# Fitting a nanobody to a Burkholderia Clp R domain-containing protein

The surface that this nanobody covers is mostly helical, with a short stretch of glycine-rich loop, and it mixes hydrophobic side chains with polar and charged ones. It belongs to the target, a Clp R domain-containing protein from Burkholderia.

Target sequence, which may be one domain of the protein: MMRVDLAPLIDRLNAYTRRAQGNGIELCIAYGHYEITVEHLLVNLLDDDQADIPMLLRRRNVDAALVRHAIGRSIETRRAGNGGRSAFSPLLFDLLQDAWLIASVNLKESSIRSGAILLALVARWNYYSLGKYAPTLGKLDRKLMGCEFRQICDVSIEARVHAWVAG

Starting nanobody: QVQLQESGGGLVQAGGSLRLSCAASGFPISKYLMGWYRQAPGKEREFVAAIFQNGKILYADSVKGRFTISRDNAKNTVYLQMNSLKPEDTAVYYCAAPNTNSVNTRWYWGQGTQVTVSS

Predicted complex (target, then binder):
């Protein structure tokens, strides 16, 4: 997969997702991890029950608290103790790029909502899912969630983000 | 010339409390992430708590609700209040300041202070 420049891609994150990515970087640094991973981002995307991902999971009877716990356990057991630089994971980069395609093309959004990140994760399940949360998320149907996205997430805190800025 | 000095460790019974201090010199703690880490015998060093430049706080799940990190910028000191201590909290506790500059992440470590929790 051809990769675009990282900075413009990060600039496409909506306010909620950008905050979650920043929190993931801080989490990675605090733990002394070598890479900022999908798990670092995803655990922070589950912090607000009024955001896209918890709404999508709840619609499918998936307990977001159990998913968050499993991801948190995966993060805590990663190899740590290195004071060196933390690198942006290639899988995380690919996930954000996939999410941008879903957001822009399928959802016709001007920014990456966290729901698009979940859709991208599920669409390429075997490529991204490596943790204990994988079996629970593997039951999700990307096409069904995509079709119902607006119905489920219209009231999400992410739906109120002002997407248009002058020009 | 950067130095971190931990104090306040000791022996305490389960359910008890201790307050650790980390006095920093050579840099202002307000401009850096400051953290507490611990290492039990035969285990790798693990994250306990951190306080970020902007005041945001992060805890390991195993200590959340029991431990409180704080700082006093005027005294250039970071604290760890440890309540409801358990035998599994027994470890050498280290204060650390990772350089948060994205170009160079160099860690500064204290000497450590022993905390022993008896049942």
């Amino acid at each position: 997969m051809m990769r675009v420049d990282l900075a413009p891609l990060i600039d496409r994150l909506n306010a909620y997702t950008r905050r979650a990515q920043g929190n993931g970087i801080e989490l990675c640094i605090a733990y002394g991890h070598y890479e900022i991973t999908v798990e670092h981002l995803l655990v922070n995307l589950l912090d607000d029950d009024q955001a896209d991902i918890p709404m999508l999971l709840r619609r499918r009877n998936v307990d977001a608290a159990l998913v968050r716990h499993a991801i948190g356990r995966s993060i805590e057991t990663r190899r740590a103790g290195n004071g060196g630089r933390s690198a942006f994971s290639p899988l995380l980069f690919d996930l954000l790029q996939d999410a941008w395609l879903i957001a822009s093309v399928n959802l016709k959004e001007s920014s990456i909502r966290s729901g698009a990140i979940l859709l991208a994760l599920v669409a390429r399940w075997n490529y991204y899912s490596l943790g204990k949360y994988a079996p629970t998320l593997g039951k999700l149907d990307r096409k069904l969630m995509g079709c119902e996205f607006r119905q489920i997430c219209d009231v999400s805190i992410e739906a109120r983000v002002h997407a248009w800025v002058a020009g | 010339q950067v130095q971190l000095q931990e104090s306040g460790g000791g022996l305490v019974q389960a359910g008890g409390s201790l307050r650790l201090s980390c006095a920093a010199s050579g840099f202002p703690i307000s401009k850096y992430l400051m953290g507490w880490y611990r290492q039990a015998p035969g285990k790798e060093r693990e994250f306990v708590a951190a306080i970020f430049q902007n005041g945001k706080i992060l805890y390991a799940d195993s200590v959340k609700g029991r431990f409180t990190i704080s700082r006093d910028n005027a005294k250039n000191t970071v604290y760890l209040q440890m309540n409801s201590l358990k035998p599994e909290d027994t470890a050498v506790y280290y204060c650390a300041a990772p350089n948060t500059n994205s170009v160079n992440t160099r860690w500064y470590w204290g000497q450590g202070t022993q905390v022993t929790v008896s049942s």

All structures and binding changes here come from a model's predictions for each mutant, and none is measured. Residues are numbered sequentially along each chain, without an antibody numbering scheme. The starting nanobody, which the model cannot place reliably on the target, serves initially as the best design so far.

## K56E

Q: What happens when the charge of binder Lys56, in CDR2, is reversed?

A: The mutant is disfavored by the calculation. Neither version has a dependable placement, so contacts cannot explain the difference. Lys56 stays.

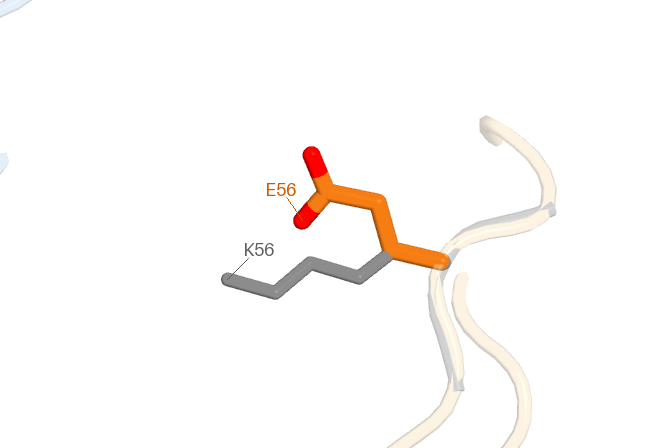
K56E with the old binder laid onto the new pose, old side chain gray and new orange; target residues, blue in close-ups, are too distant to be drawn here. In every panel, a dashed line is a polar contact in that particular model; a bond that most other predictions lack is treated as absent in the text.

## V103L/T105I

Q: Does more hydrophobic bulk at positions 103 and 105 of the binder's CDR3 help?

A: The pair is expected to reduce affinity. The binding mode remains uncertain, and the effect cannot be assigned to either mutation. The starting sequence remains the best design so far.

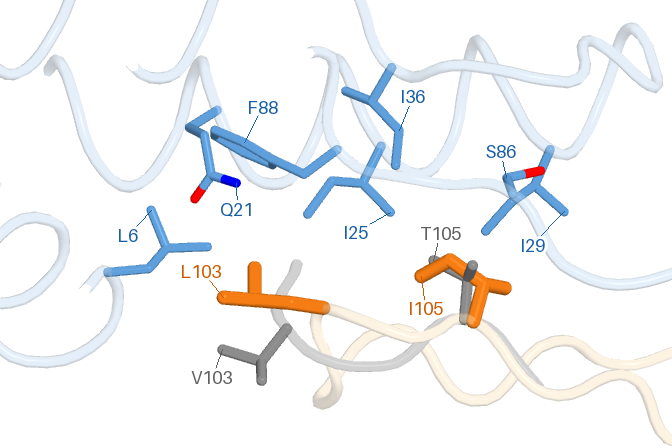
V103L/T105I, with the old binder laid onto the new pose, near target residues including Ile25, Ile29, Ile36 and Phe88.

## F52L

Q: How does the binder fare when aromatic Phe52 in CDR2 becomes a smaller leucine?

A: This change is computed to be favorable. The model now settles on a placement, with binder Leu52 resting against target Glu26. Glutamate has a nonpolar stretch below its charged tip, which leucine may fit more easily than a rigid ring does. F52L is carried forward.

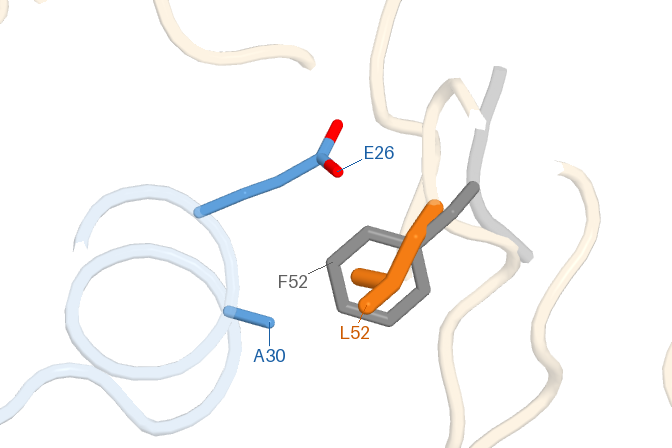
F52L beside target Glu26 and Ala30, with the old binder laid onto the new pose.

## V103L

Q: With Leu52 in place, what does lengthening binder Val103 in CDR3 to leucine do?

A: It is expected to enhance affinity. Val103 makes a backbone-to-backbone hydrogen bond with target Ser86, whereas Leu103 only brushes target Arg85 and Ser86, so the contacts do not explain the gain. V103L is kept: a mutation from an unfavorable pair can fare differently alone and in a new background.

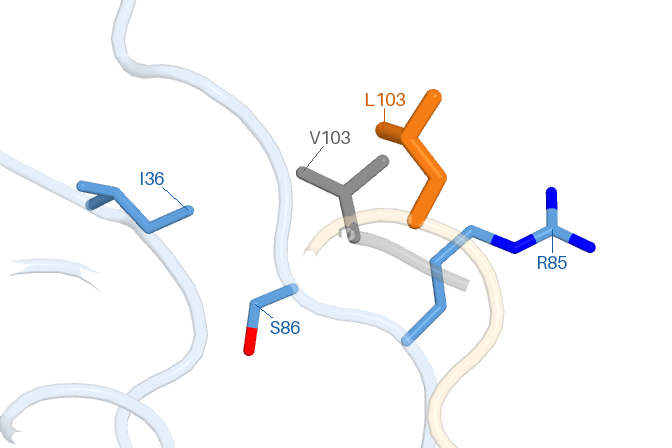
V103L with target Ile36, Arg85 and Ser86.

## N101F

Q: Is a phenyl ring useful in place of polar Asn101 in the binder's CDR3?

A: Predicted affinity is essentially unchanged. Asn101 has no persistent contact, and Phe101 merely grazes target Ile25, Glu26 and Ile29, probably burying too little surface to matter. Asn101 is retained.

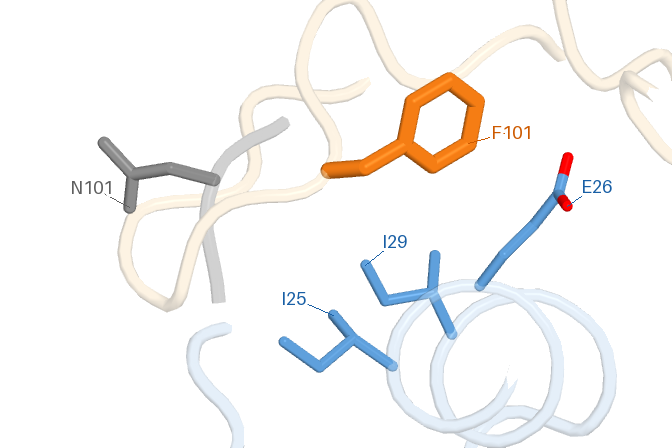
N101F with target Ile25, Glu26 and Ile29.

## W107F

Q: What follows from shrinking binder Trp107, in CDR3, to phenylalanine?

A: The calculation disfavors it. Tryptophan lies against target Ile29 and Gly83; phenylalanine keeps both and also reaches Gly84. Touching more residues is therefore no guarantee of improvement. The indole's breadth or its polar NH may matter, though the contacts do not settle this. Trp107 stays.

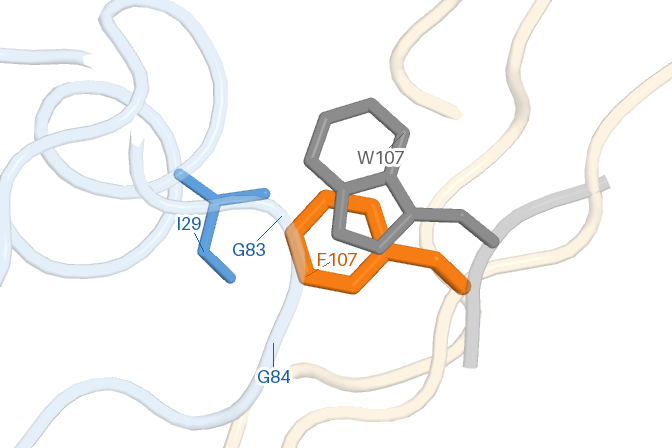
W107F with target Ile29, Gly83 and Gly84.

## P98Y

Q: What if rigid Pro98 in the binder's CDR3 gives way to tyrosine?

A: The computed effect is about neutral. Either residue sits against target Ile29. Elsewhere, binder Asn54 gains a hydrogen bond to target Asn23, while binder Leu33 and Thr100 lose their packing with target Glu26 and Ile29, respectively. These changes may cancel, and Pro98 is retained.

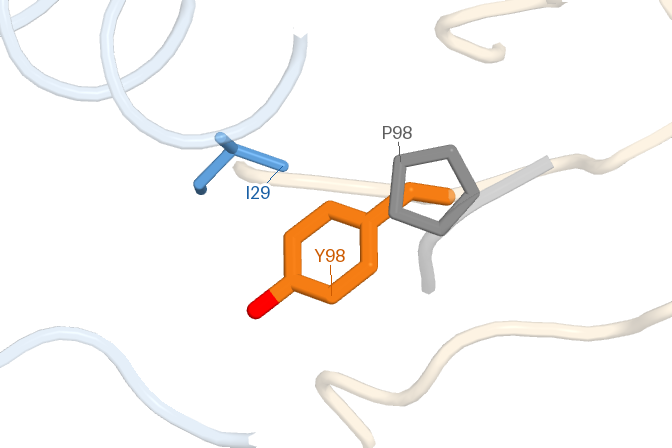
P98Y with target Ile29.

## L52P/Y59P

Q: How does the binder respond to prolines at CDR2 positions 52 and 59?

A: They are computed to be strongly unfavorable. Beforehand, Leu52 touches target Glu26 and Tyr59 has no lasting contact; afterward, the model cannot place the binder reliably. Proline restricts the backbone and lacks an amide hydrogen, so either mutation could distort CDR2. Neither is kept.

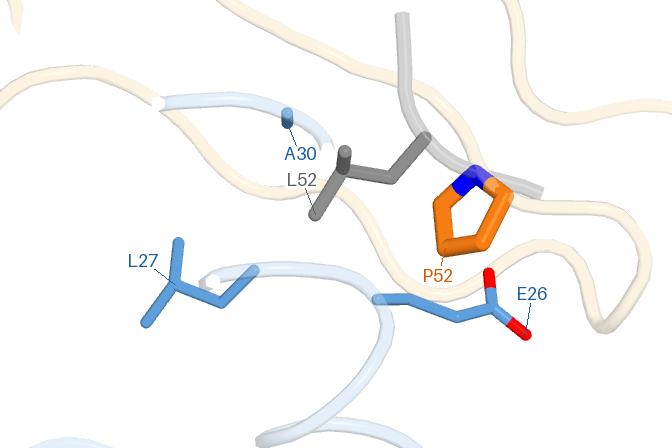
L52P with target Glu26, Leu27 and Ala30.

## L58W

Q: What is the effect of replacing binder Leu58, in CDR2, with bulky tryptophan?

A: The mutation is expected to enhance affinity greatly. Leucine contacts target Leu27 and Tyr31. Tryptophan keeps both, extends to Val43 and hydrogen-bonds to Tyr31, suggesting that this patch suits a broad ring with a polar group.

The binder also shifts. Its Leu52 now meets target Asn23, its Asn54 hydrogen-bonds to that residue, and its Asp61 forms a backbone hydrogen bond with target Glu76, which loses a salt bridge to binder Lys64. Some of the gain may come from this repositioning. L58W is carried forward.

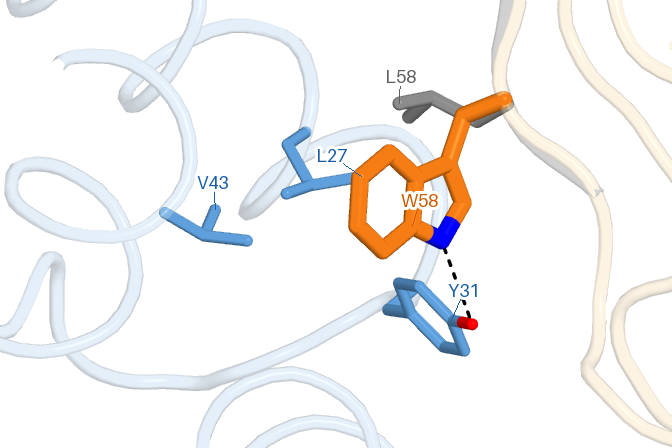
L58W with target Leu27, Tyr31 and Val43, the old binder laid onto the new pose.

## Q53T/I57L

Q: In the binder's CDR2, Gln53 shortens to threonine and Ile57 becomes its isomer, leucine. What results?

A: The pair is favored by the calculation. Thr53 preserves the backbone hydrogen bond to target Glu26 and adds another, plausibly because its hydroxyl suits the carboxylate. Position 57 has no stable target contact before or after. The contacts point toward Thr53, but neither mutation is tested alone, so credit stays with the pair. Both join the best design so far.

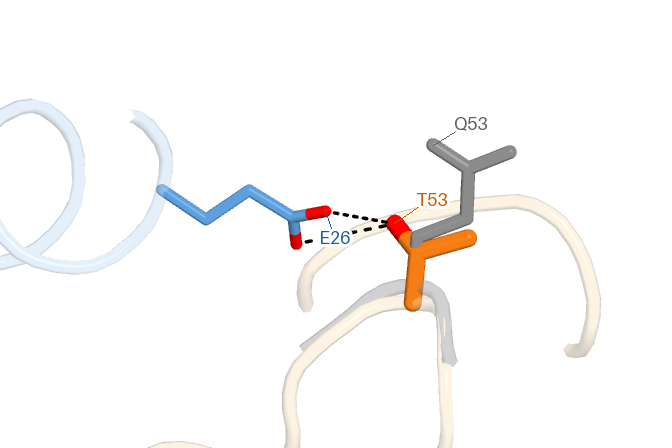
Q53T with target Glu26.

## W58V

Q: How does a compact valine compare with binder Trp58 in CDR2?

A: It is expected to reduce affinity. Valine still touches target Leu27 but loses Val43 and both the packing and the hydrogen bond with Tyr31. It appears too short to span the patch, and Trp58 stays.

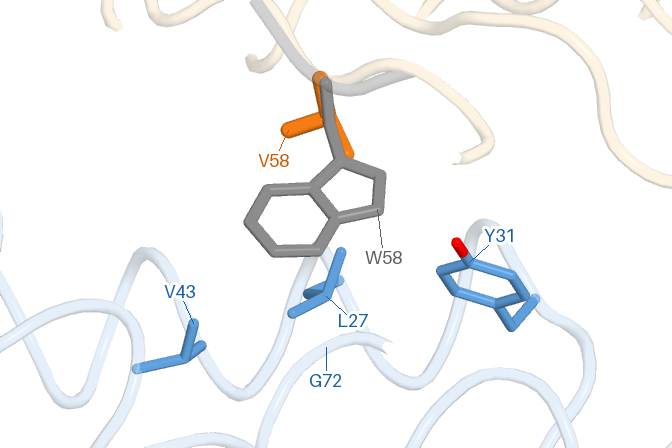
W58V with target Leu27, Tyr31, Val43 and Gly72.

## W107Y

Q: What does tyrosine do in place of binder Trp107 in CDR3?

A: Computed binding is about the same. Tryptophan covers target Ile29 and Ala30. Tyrosine stays against Ile29 and hydrogen-bonds to its backbone, while binder Tyr37 picks up packing with Ala30. Given the phenylalanine result, albeit in an earlier background, this site may prefer an aromatic ring with a polar group. Trp107 is retained.

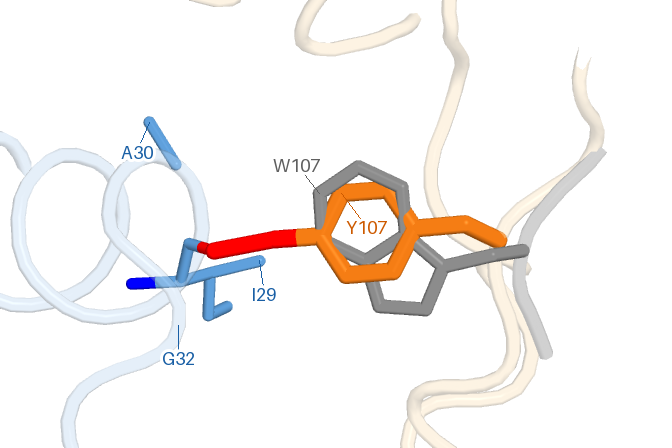
W107Y with target Ile29, Ala30 and Gly32.

## W58V/W107T

Q: Suppose binder Trp58 in CDR2 and Trp107 in CDR3 both become small, branched residues. How does the mutant fare?

A: It is computed to be unfavorable. Val58 again holds only target Leu27, and Thr107 gives up target Ile29 and Ala30. Binder Pro98 also loses Ile29, although binder Tyr37 gains packing with Ala30. Since W58V is unfavorable alone, the share due to W107T is unclear. Both tryptophans stay.

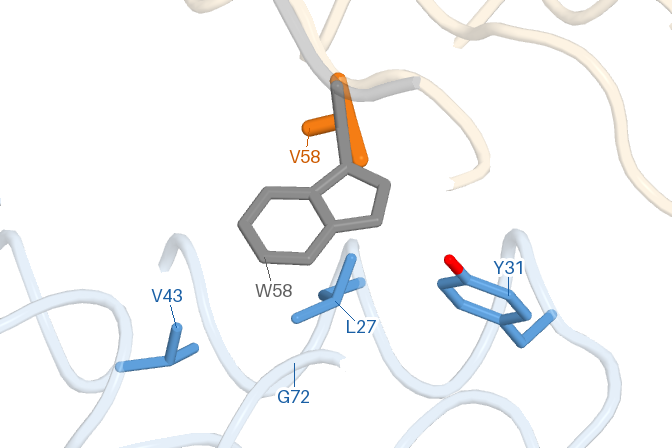
W58V, from W58V/W107T, with target Leu27, Tyr31, Val43 and Gly72.

## N54S/W58V

Q: What if W58V is paired with serine in place of binder Asn54, also in CDR2?

A: The calculation finds little difference from the best design so far. Ser54 maintains the hydrogen bond to target Asn23, while Val58 again loses target Tyr31 and Val43. Binder Thr53 gains packing with target Glu26, binder Leu33 loses target Ile29, and binder Asp61 approaches the like charge of target Glu76.

Serine seems to offset the cost of valine, but these mixed contacts do not show how. The pair is not adopted.

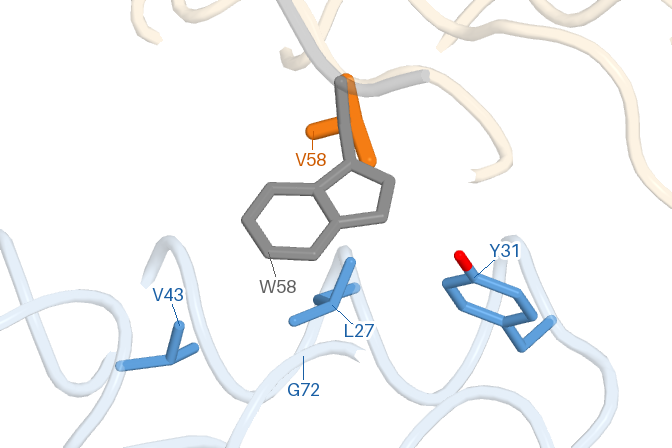
W58V, from N54S/W58V, with target Leu27, Tyr31, Val43 and Gly72.

## W58M

Q: How does a long, flexible methionine serve in place of binder Trp58 in CDR2?

A: It is strongly disfavored by the calculation. Like valine, it keeps target Leu27 and loses Tyr31 and Val43, and binder Leu33 also parts from target Ile29. Hydrophobic length apparently cannot replace the indole, though the contacts do not clearly explain why methionine fares worse than valine. Trp58 stays.

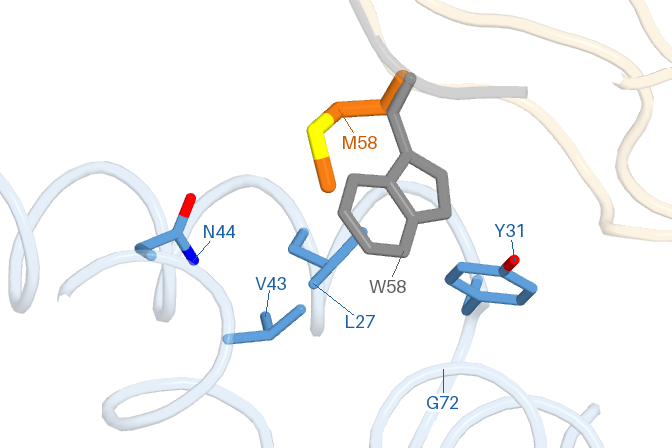
W58M with target Leu27, Tyr31, Val43, Asn44 and Gly72.

## N54F/K56G

Q: What comes of turning binder Asn54 into phenylalanine and Lys56 into glycine, both in CDR2?

A: Together they are expected to reduce affinity sharply. Phe54 rests against target Gly22 in place of the hydrogen bond to Asn23. Lys56 lies along target Asn23 and Asp47, hydrogen-bonds to Asn44 and forms a salt bridge with Asp47, and glycine keeps none of this. Losing the polar network is a likely cause, though the two mutations' effects cannot be separated. Neither is kept.

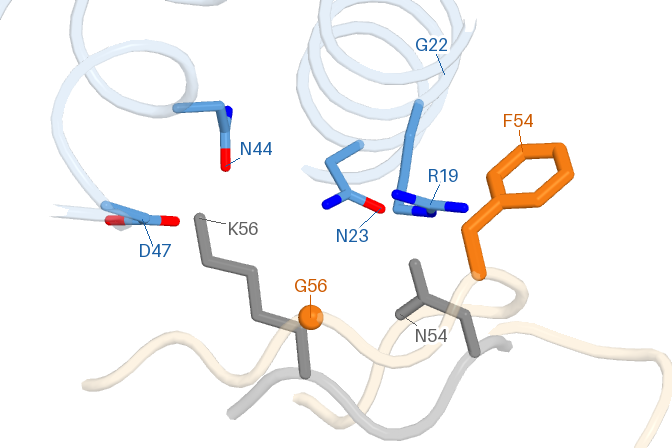
N54F/K56G with target Arg19, Gly22, Asn23, Asn44 and Asp47.

## T100N/T105I

Q: In the binder's CDR3, Thr100 becomes asparagine and Thr105 becomes isoleucine. What is the effect?

A: Expected affinity hardly moves. Position 100 skims target Ile29 and, as asparagine, Arg85 too. Thr105 lightly touches target Gly83, Gly84 and Arg85, whereas Ile105 sits more firmly against Ile29, Gly84 and Arg85. The closer packing brings no evident benefit to the pair, and both threonines stay.

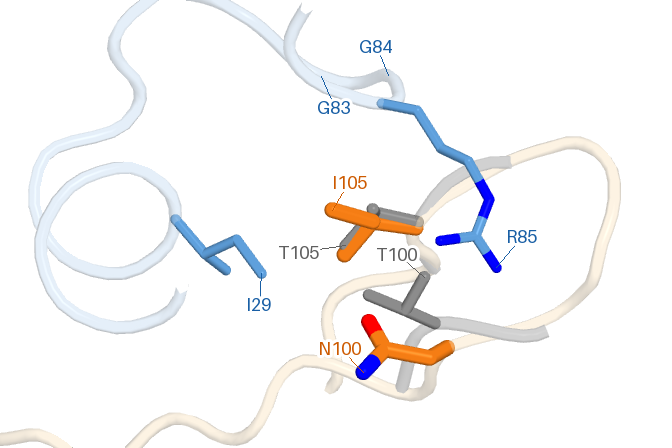
T100N/T105I with target Ile29, Gly83, Gly84 and Arg85.

## F52L/Q53T/I57L/L58W/V103L

The overall best design carries these five mutations. The model places it confidently and favors it strongly over the start.

Final sequence: QVQLQESGGGLVQAGGSLRLSCAASGFPISKYLMGWYRQAPGKEREFVAAILTNGKLWYADSVKGRFTISRDNAKNTVYLQMNSLKPEDTAVYYCAAPNTNSLNTRWYWGQGTQVTVSS

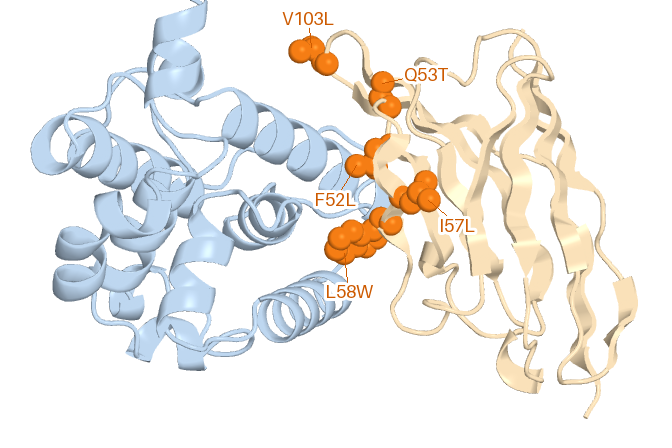
The final complex, with the target pale blue, the binder pale orange and side chains that differ from the start as orange spheres.

## What this target wants from a binder

The predictions favor an interface built around CDR2. Tryptophan is the best residue tried at binder position 58, spanning target Leu27, Tyr31 and Val43 and hydrogen-bonding to Tyr31. Leucine is preferred to phenylalanine at position 52, beside target Asn23 and Glu26. Nearby, the favored design supplies polar partners: binder Thr53 for target Glu26, a small hydrogen-bonding residue at 54 for target Asn23, and Lys56 for target Asn44 and Asp47.

Target Ile29 and Ala30 take hydrophobic cover from binder Leu33, Pro98 and Trp107, with tyrosine a comparable option at 107. Leucine is favored at binder position 103 despite its light contact. The framework adds modelled contacts that no mutation tests directly: binder Tyr37 with target Ala30, Phe47 with target Ala30 and Tyr31, and Asp61 with target Arg73 and Glu76.

The predictions argue against placing prolines at both 52 and 59, stripping the polar groups from 54 and 56 together, putting phenylalanine at 107, or simply exchanging Trp58 for valine or methionine. Extra aromatic bulk at 98 or 101 offers no computed gain.